A minibinder for a DUF104 domain-containing protein

The target was a DUF104 domain-containing protein from Chloroflexota.

Target sequence: MDKIITAVYEHGVLRPLQDVHLHERETVNLHVLPPRVLISAAAARRKVSRFVLDEISYLMGGEQPALVKTDRLYWRVPVVLTYPTQGTVGTVGFIDVDAETGDLMTTSTLVEELTHNAHALAARSTSHAAS

Starting binder sequence: DNDKEEKGILIKIQELMSIIKRILKRDDLDPEAIKKFKKVDTDLQIMKEFLKSDKSSEVLKDVLKIIDKYEEALRAFLIALEDEDDDD

Computed backbone of the complex, before any changes:
């Protein structure tokens, strides 16, 4: 059975993430496997919802993701601000979930941006008497 | 009158934020408690911003339900602290 390893492509080089036990200057043949979807849309949504609940706000949650391909295949999960009576007030941003590994693509800058956008949405949510 | 309802909610928000400030000054909190109360503080700030404009009584009741859940969590935490400090 052929060995399957994971590597990162960077600066024109594939850097293995595991020990490969090759000899120095050894030539090998590579087969680049296509990206796989091992995480369901529902699982990606739940992971994002848990993350925002755990780290940001009880008023935020994940919505229906879309599959997107950039450097890898991701579930792009909208993050929304929700009030009980009004439902979803609006989208505050997105969190990508690696469709193969389930890793959440988060940074502290993203968390700050989501929080800032929630404040902006709340400020714009004015009560108007419209019939 | 919605103005009185809204002012009452804002007073409760400010009281809860003050309690959270006191809790977060403790140096014996585990990371999960710190995260929980920081999230509650964030949500209280969002709701305070939301209430800067007039809201219907129905909206105010829903905001109050959320705030009541936060108060319940804070109250349960404070009770647990008192039980730990009460060594007979």
């Amino acid at each position: 059975m052929d060995k399957i390893i994971t590597a990162v492509y960077e600066h024109g080089v594939l850097r293995p993430l595991q020990d490969v036990h090759l000899h120095e200057r050894e030539t090998v043949n590579l087969h680049v496997l296509p990206p796989r979807v091992l995480i369901s849309a529902a699982a990606a949504r739940r992971k994002v919802s848990r993350f925002v609940l755990d780290e940001i706000s009880y008023l935020m949650g994940g919505e229906q993701p879309a599959l997107v391909k950039t450097d890898r295949l991701y579930w792009r999960v909208p993050v929304v601000l929700t009030y009980p009576t009004q439902g979803t007030v609006g989208t505050v941003g997105f969190i990508d979930v690696d469709a193969e590994t389930g890793d959440l693509m988060t940074t502290s800058t993203l968390v700050e941006e989501l929080t800032h956008n929630a404040h902006a949405l709340a400020a714009r949510s004015t009560s108007h008497a419209a019939s | 009158d919605n103005d009185k309802e809204e002012k009452g909610i804002l007073i409760k928000i400010q009281e809860l934020m003050s309690i959270i400030k006191r809790i977060l000054k403790r140096d014996d909190l585990d990371p999960e408690a710190i995260k929980k109360f920081k999230k509650v503080d964030t949500d209280l700030q969002i709701m305070k911003e939301f209430l800067k404009s007039d809201k219907s009584s129905e909206v105010l009741k829903d905001v109050l339900k959320i705030i009541d859940k936060y108060e319940e969590a804070l109250r349960a935490f404070l009770i647990a602290l008192e039980d730990e400090d009460d060594d007979d």

All structures and binding effects described here came from computation, not measurement.

The first variant combined K39F and D43Y in the binder's second helix. K39 had hydrogen-bonded to the backbone of target L53 and D54, while D43 had hydrogen-bonded to target S57 and the backbone of Y58. Should the binder carry both replacements, its affinity was predicted to fall sharply. No reliable bound arrangement emerged, and the starting sequence remained the working design. Bulky rings probably could not reproduce these polar contacts, although neither replacement could be blamed individually.

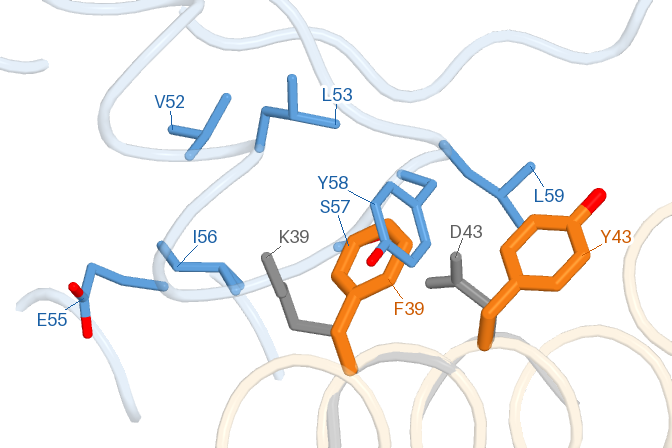
K39F and D43Y, laid onto the earlier design's pose near target L53 and E55 to L59, with old side chains gray, new ones orange and target residues blue. These views use one predicted model apiece and draw its polar contacts as dashes; the text follows the consensus of the predictions, so the two can differ.

F77V shortened a side chain in the binder's third helix that had no lasting contact with the target. It made predicted binding essentially no different and was not kept. Valine also stayed clear of the target, which likely explained the tolerance, though binder I46 gained a contact with target H119.

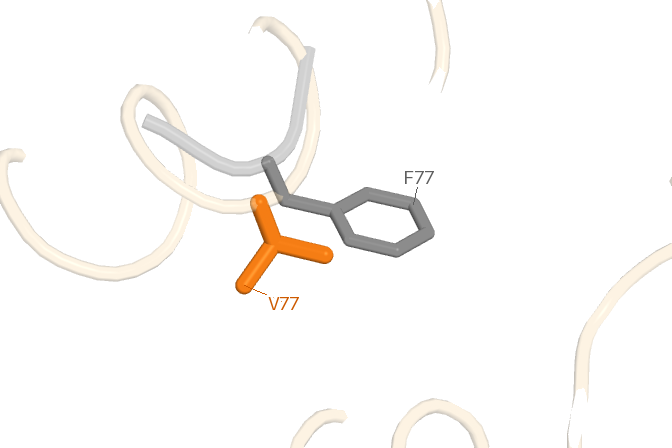
F77V, with no target residue near enough to be drawn.

F50N and D62E were tried together. In the binder's second helix, F50 had rested against target Y83 and S125; in the third, D62 had touched target P84 and hydrogen-bonded to T85. After these replacements, the predicted affinity was lower, and both were dropped. The complex could not be modelled with confidence. Either the loss of nonpolar surface at 50 or the longer reach of glutamate at 62 might have been responsible.

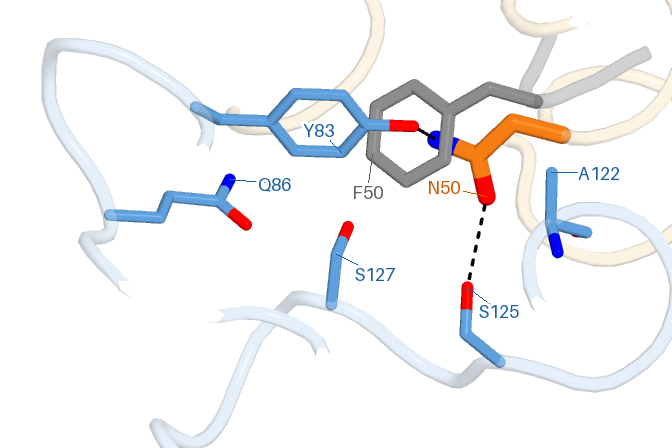
F50N near target Y83, Q86, A122, S125 and S127.

D43S put a small hydroxyl side chain in place of the aspartate that lay along the target's S57 to L59 loop. With this replacement, the binder's affinity was expected to fall steeply, and D43 was retained. The model gave no dependable placement for the binder. Serine can form hydrogen bonds, but it probably lacked the reach and the paired oxygens to engage target S57 and the Y58 backbone together.

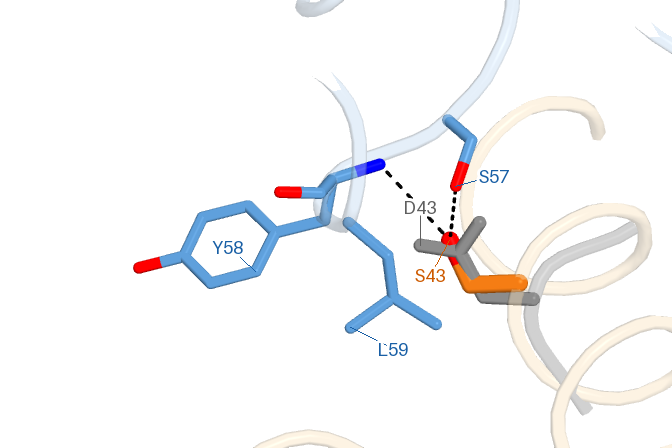
D43S beside target S57, Y58 and L59.

E49L replaced a glutamate in the binder's second helix that had lain against A122 and A123 of a target helix. It made predicted binding stronger and entered the working design. Leucine touched target H119 and A122, while binder S53 and D62 gained hydrogen bonds to the backbone of target A122 and Q86, respectively. Alanines offer a carboxylate no charged partner, so a neutral residue probably suited this surface better.

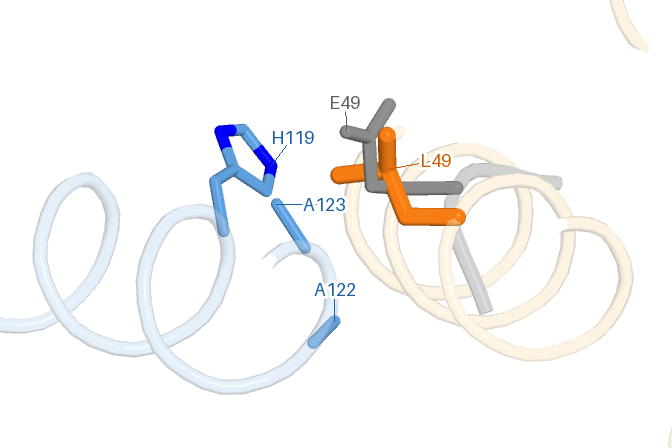
E49L beside target H119, A122 and A123.

K35G removed a lysine in the binder's second helix that had formed a salt bridge with target E55. After this replacement, the computed affinity was lower, and the lysine stayed. Glycine made no persistent contact with the target. The lost charge pair was the likely cause, though glycine's flexibility could also have loosened the helix.

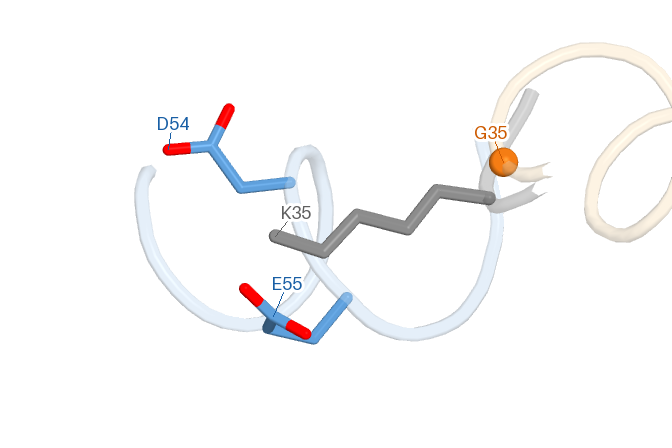
K35G near target D54 and E55.

D62T altered the binder residue that now lay along target Y83 to T85, hydrogen-bonding to the T85 side chain and the backbone of T85 and Q86. Should the binder carry threonine here, its affinity was predicted to fall, so the variant was set aside. T62 touched only target P84 and formed none of those bonds, and binder S53 lost its bond to target A122. The loop appeared to need a carboxylate, which can accept several hydrogen bonds at once.

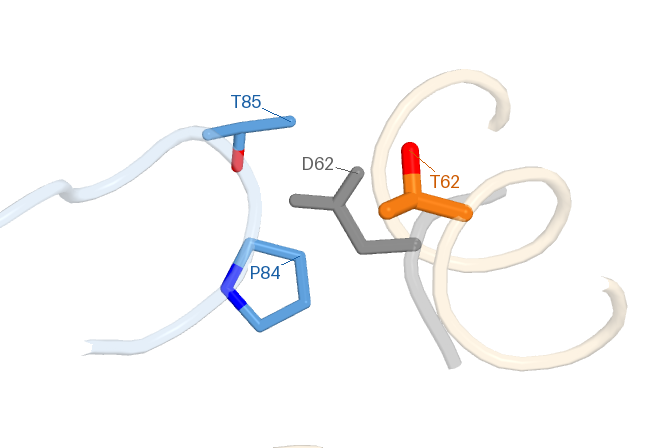
D62T beside target P84 and T85, with the old binder laid onto the new pose.

D43S was then tried in the design containing L49, where the aspartate still bonded to target S57 and the Y58 backbone. It made predicted binding much weaker and was rejected. Again no trustworthy complex emerged, suggesting that the gain at binder position 49 could not compensate for losing this anchor.

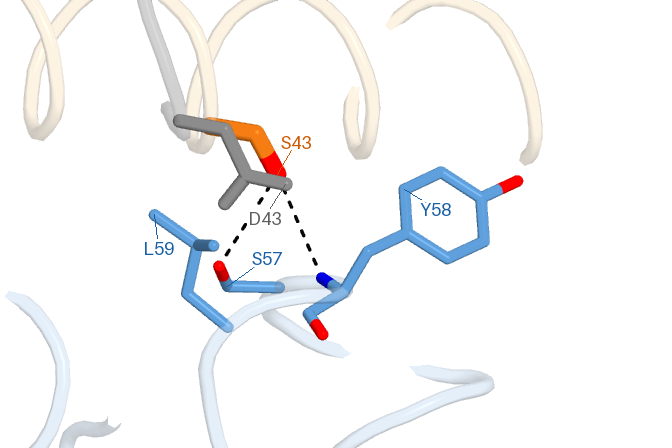
D43S next to target S57, Y58 and L59.

K36R and K39L were paired in the binder's second helix. K36 had only grazed target Y58, whereas K39 had bonded to the backbone of target L53 and D54 and lain against D54, E55, I56 and Y58. After the two replacements, the predicted affinity was far lower, and neither was kept. R36 made no stable contact, and L39 touched only target E55 and I56. Leucine's inability to donate side-chain hydrogen bonds offered a plausible explanation, but the pairing left its share uncertain.

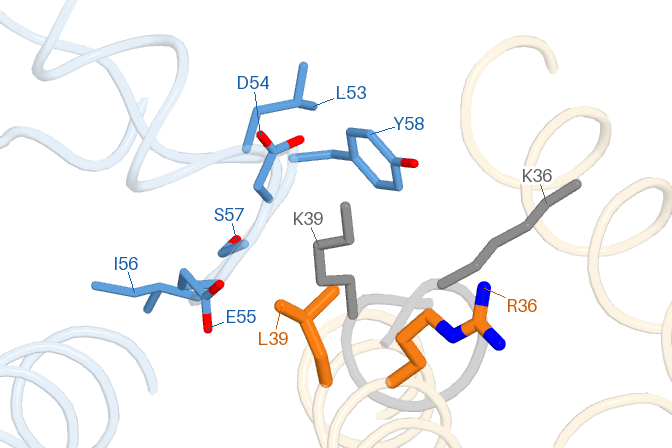
K39L and K36R near target L53 through Y58.

L49N exchanged the binder leucine resting on target H119 and A122 for a neutral polar residue. With asparagine here, affinity was expected to hold roughly steady, and the working design kept leucine. N49 touched target A122 and A123, although binder S53 lost its bond to A122. The earlier gain at this position therefore seemed to owe more to removing glutamate than to adding hydrophobic surface.

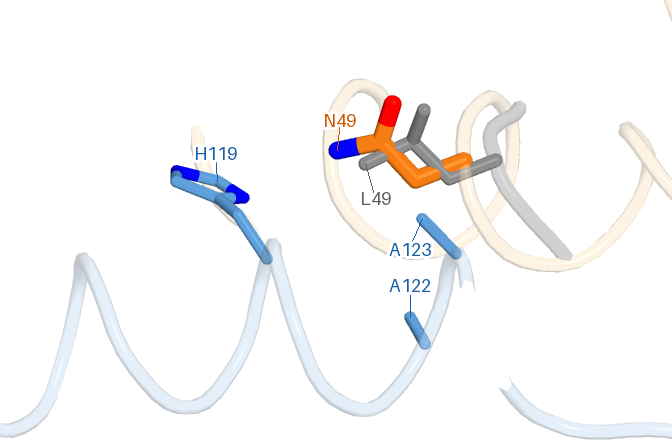
L49N beside target H119, A122 and A123.

I46F enlarged a residue in the binder's second helix that had nestled against target L81, A118 and H119. It made modelled binding weaker and was discarded. Phenylalanine kept those neighbors and reached target L59 as well, but binder S53 and D62 lost their bonds to the backbone of target A122 and T85, respectively. The ring may have been too large, gaining local contact while shifting polar groups out of position.

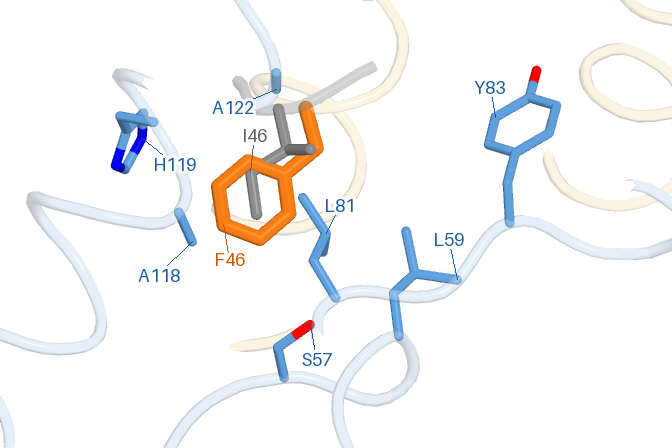
I46F among target L59, L81, Y83, A118, H119 and A122.

T42V swapped a hydroxyl for a methyl group in the binder's second helix, where threonine had only brushed target I56, T115 and H119. After this replacement, the predicted affinity was higher, and V42 joined the working design. Valine settled against target T115. Since the two side chains have nearly the same shape, the site probably preferred a nonpolar group to a hydroxyl that had to shed water.

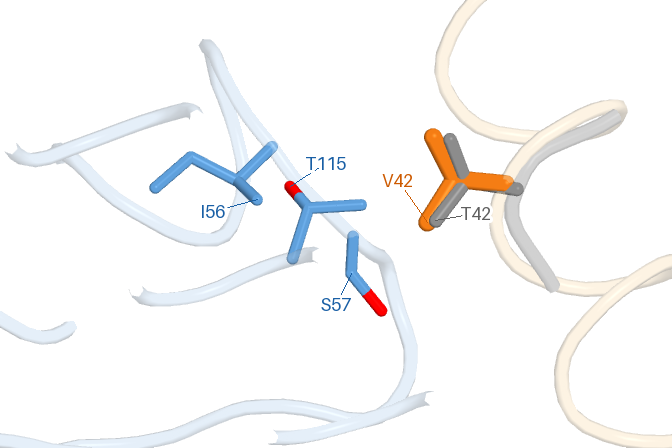
T42V near target I56, S57 and T115.

F50M replaced the binder ring then touching target Y83, Q86 and A122 with a flexible, sulfur-containing chain. Should the binder carry methionine here, its affinity was predicted to rise, and the replacement was adopted. M50 kept only the contact with Y83, while binder I66 reached target L59. The contacts did not readily explain the gain, though a pliable nonpolar chain may have fitted more easily.

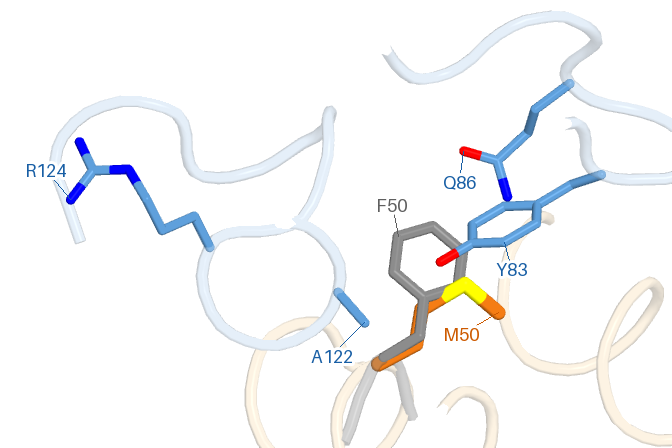
F50M near target Y83, Q86, A122 and R124.

V42L lengthened the binder side chain that rested on target T115. It left predicted binding about the same, and valine was retained. Leucine reached target I56 too, and hydrogen bonds elsewhere were both gained and lost. The position seemed to accept either aliphatic residue without rewarding the extra size.

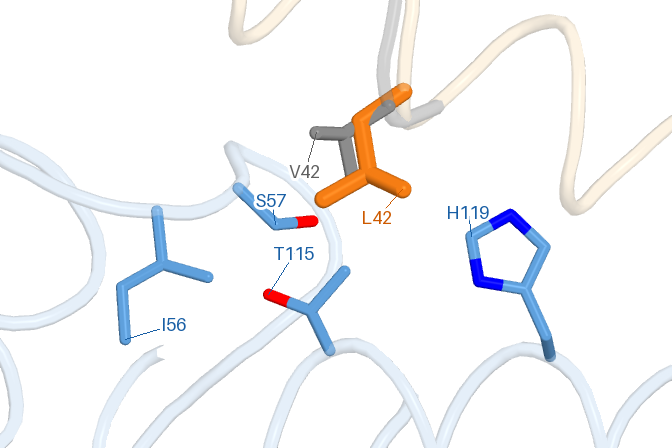
V42L near target I56, S57, T115 and H119.

E58Y changed a glutamate in the binder's third helix that had scarcely met target Q86. After this replacement, the computed affinity was about the same, and it was not carried forward. Tyrosine lay against Q86, while binder I46 lost touch with target Y83. Added surface at this apparently peripheral site seemed to count for little.

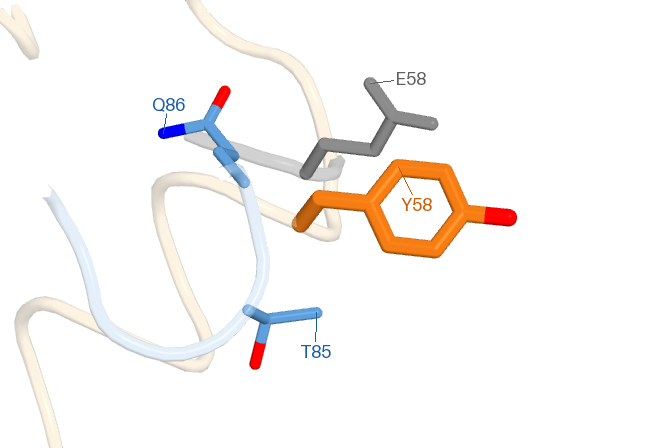
E58Y beside target T85 and Q86.

D62S shortened the binder aspartate that lay along target Y83 to T85 and now bonded to both backbone and side chains of T85 and Q86. With serine here, affinity was expected to fall, and D62 stayed. S62 still touched Y83 and bonded to the T85 side chain, but the backbone bonds and the link to Q86 disappeared. As with threonine, one hydroxyl seemed a poor substitute for the carboxylate.

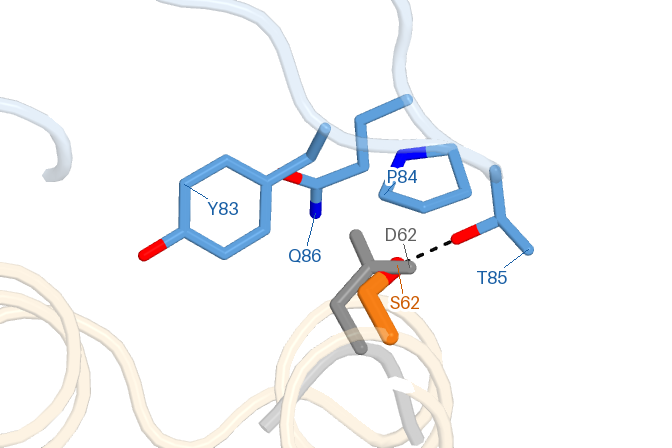
D62S beside target Y83, P84, T85 and Q86.

Q45K and K55P were introduced together. Q45, in the binder's second helix, had rested on target H119, while K55, in the following loop, had no regular partner on the target. The pair made predicted binding stronger, and both entered the working design. K45 still lay against H119, and P55 just brushed target H128. Binder K39 and S56 gained hydrogen bonds to target Y58 and Q86, respectively, though D62 lost its bond to the Q86 side chain. Proline might have stiffened the loop and lysine might have suited the target's net negative charge, but their contributions were not separated.

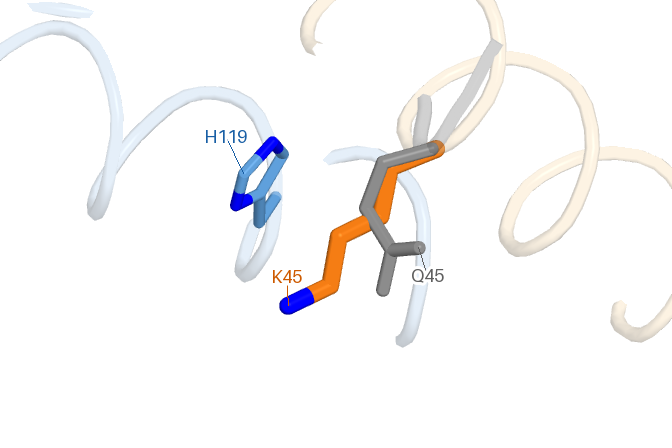
Q45K beside target H119.

This variant, carrying T42V, Q45K, E49L, F50M and K55P, was the best overall. Its interface was modelled with confidence, and its predicted binding was far stronger than that of the starting design.

Final binder sequence: DNDKEEKGILIKIQELMSIIKRILKRDDLDPEAIKKFKKVDVDLKIMKLMLKSDPSSEVLKDVLKIIDKYEEALRAFLIALEDEDDDD

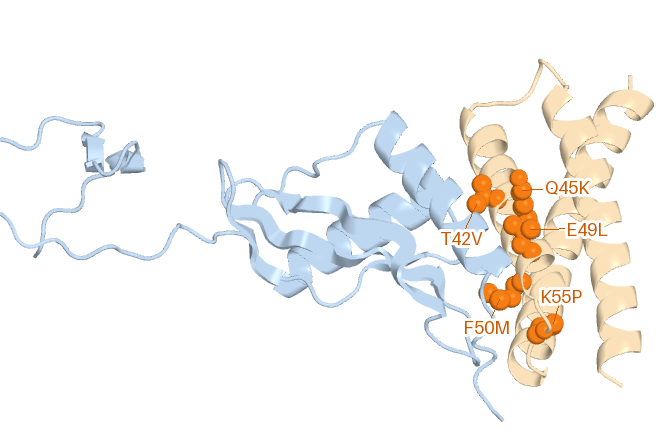
The final complex, with the target pale blue, the binder pale orange and side chains that differ from the start shown as orange spheres.

For this target, the predictions favored aspartates at binder positions 43 and 62, accepting hydrogen bonds from the target's S57 to Y58 and T85 to Q86 loop segments. They also favored lysine at 35 opposite target E55, and probably at 39 against the backbone of target L53 and D54, although that position was never changed alone. Between the aspartates, the preferred binder side chains were nonpolar and moderate in size: valine or leucine at 42 by target T115, isoleucine at 46 by target L81 and A118, and methionine at 50 by target Y83. Binder position 49 did best with a neutral residue, K45 and P55 were supported only as a pair, and positions 58 and 77 tolerated the replacements tried. The predictions argued against trading either aspartate for a small hydroxyl residue, removing the lysine at 35, crowding 46 with an aromatic ring, or leaving glutamate at 49 against the target's alanines.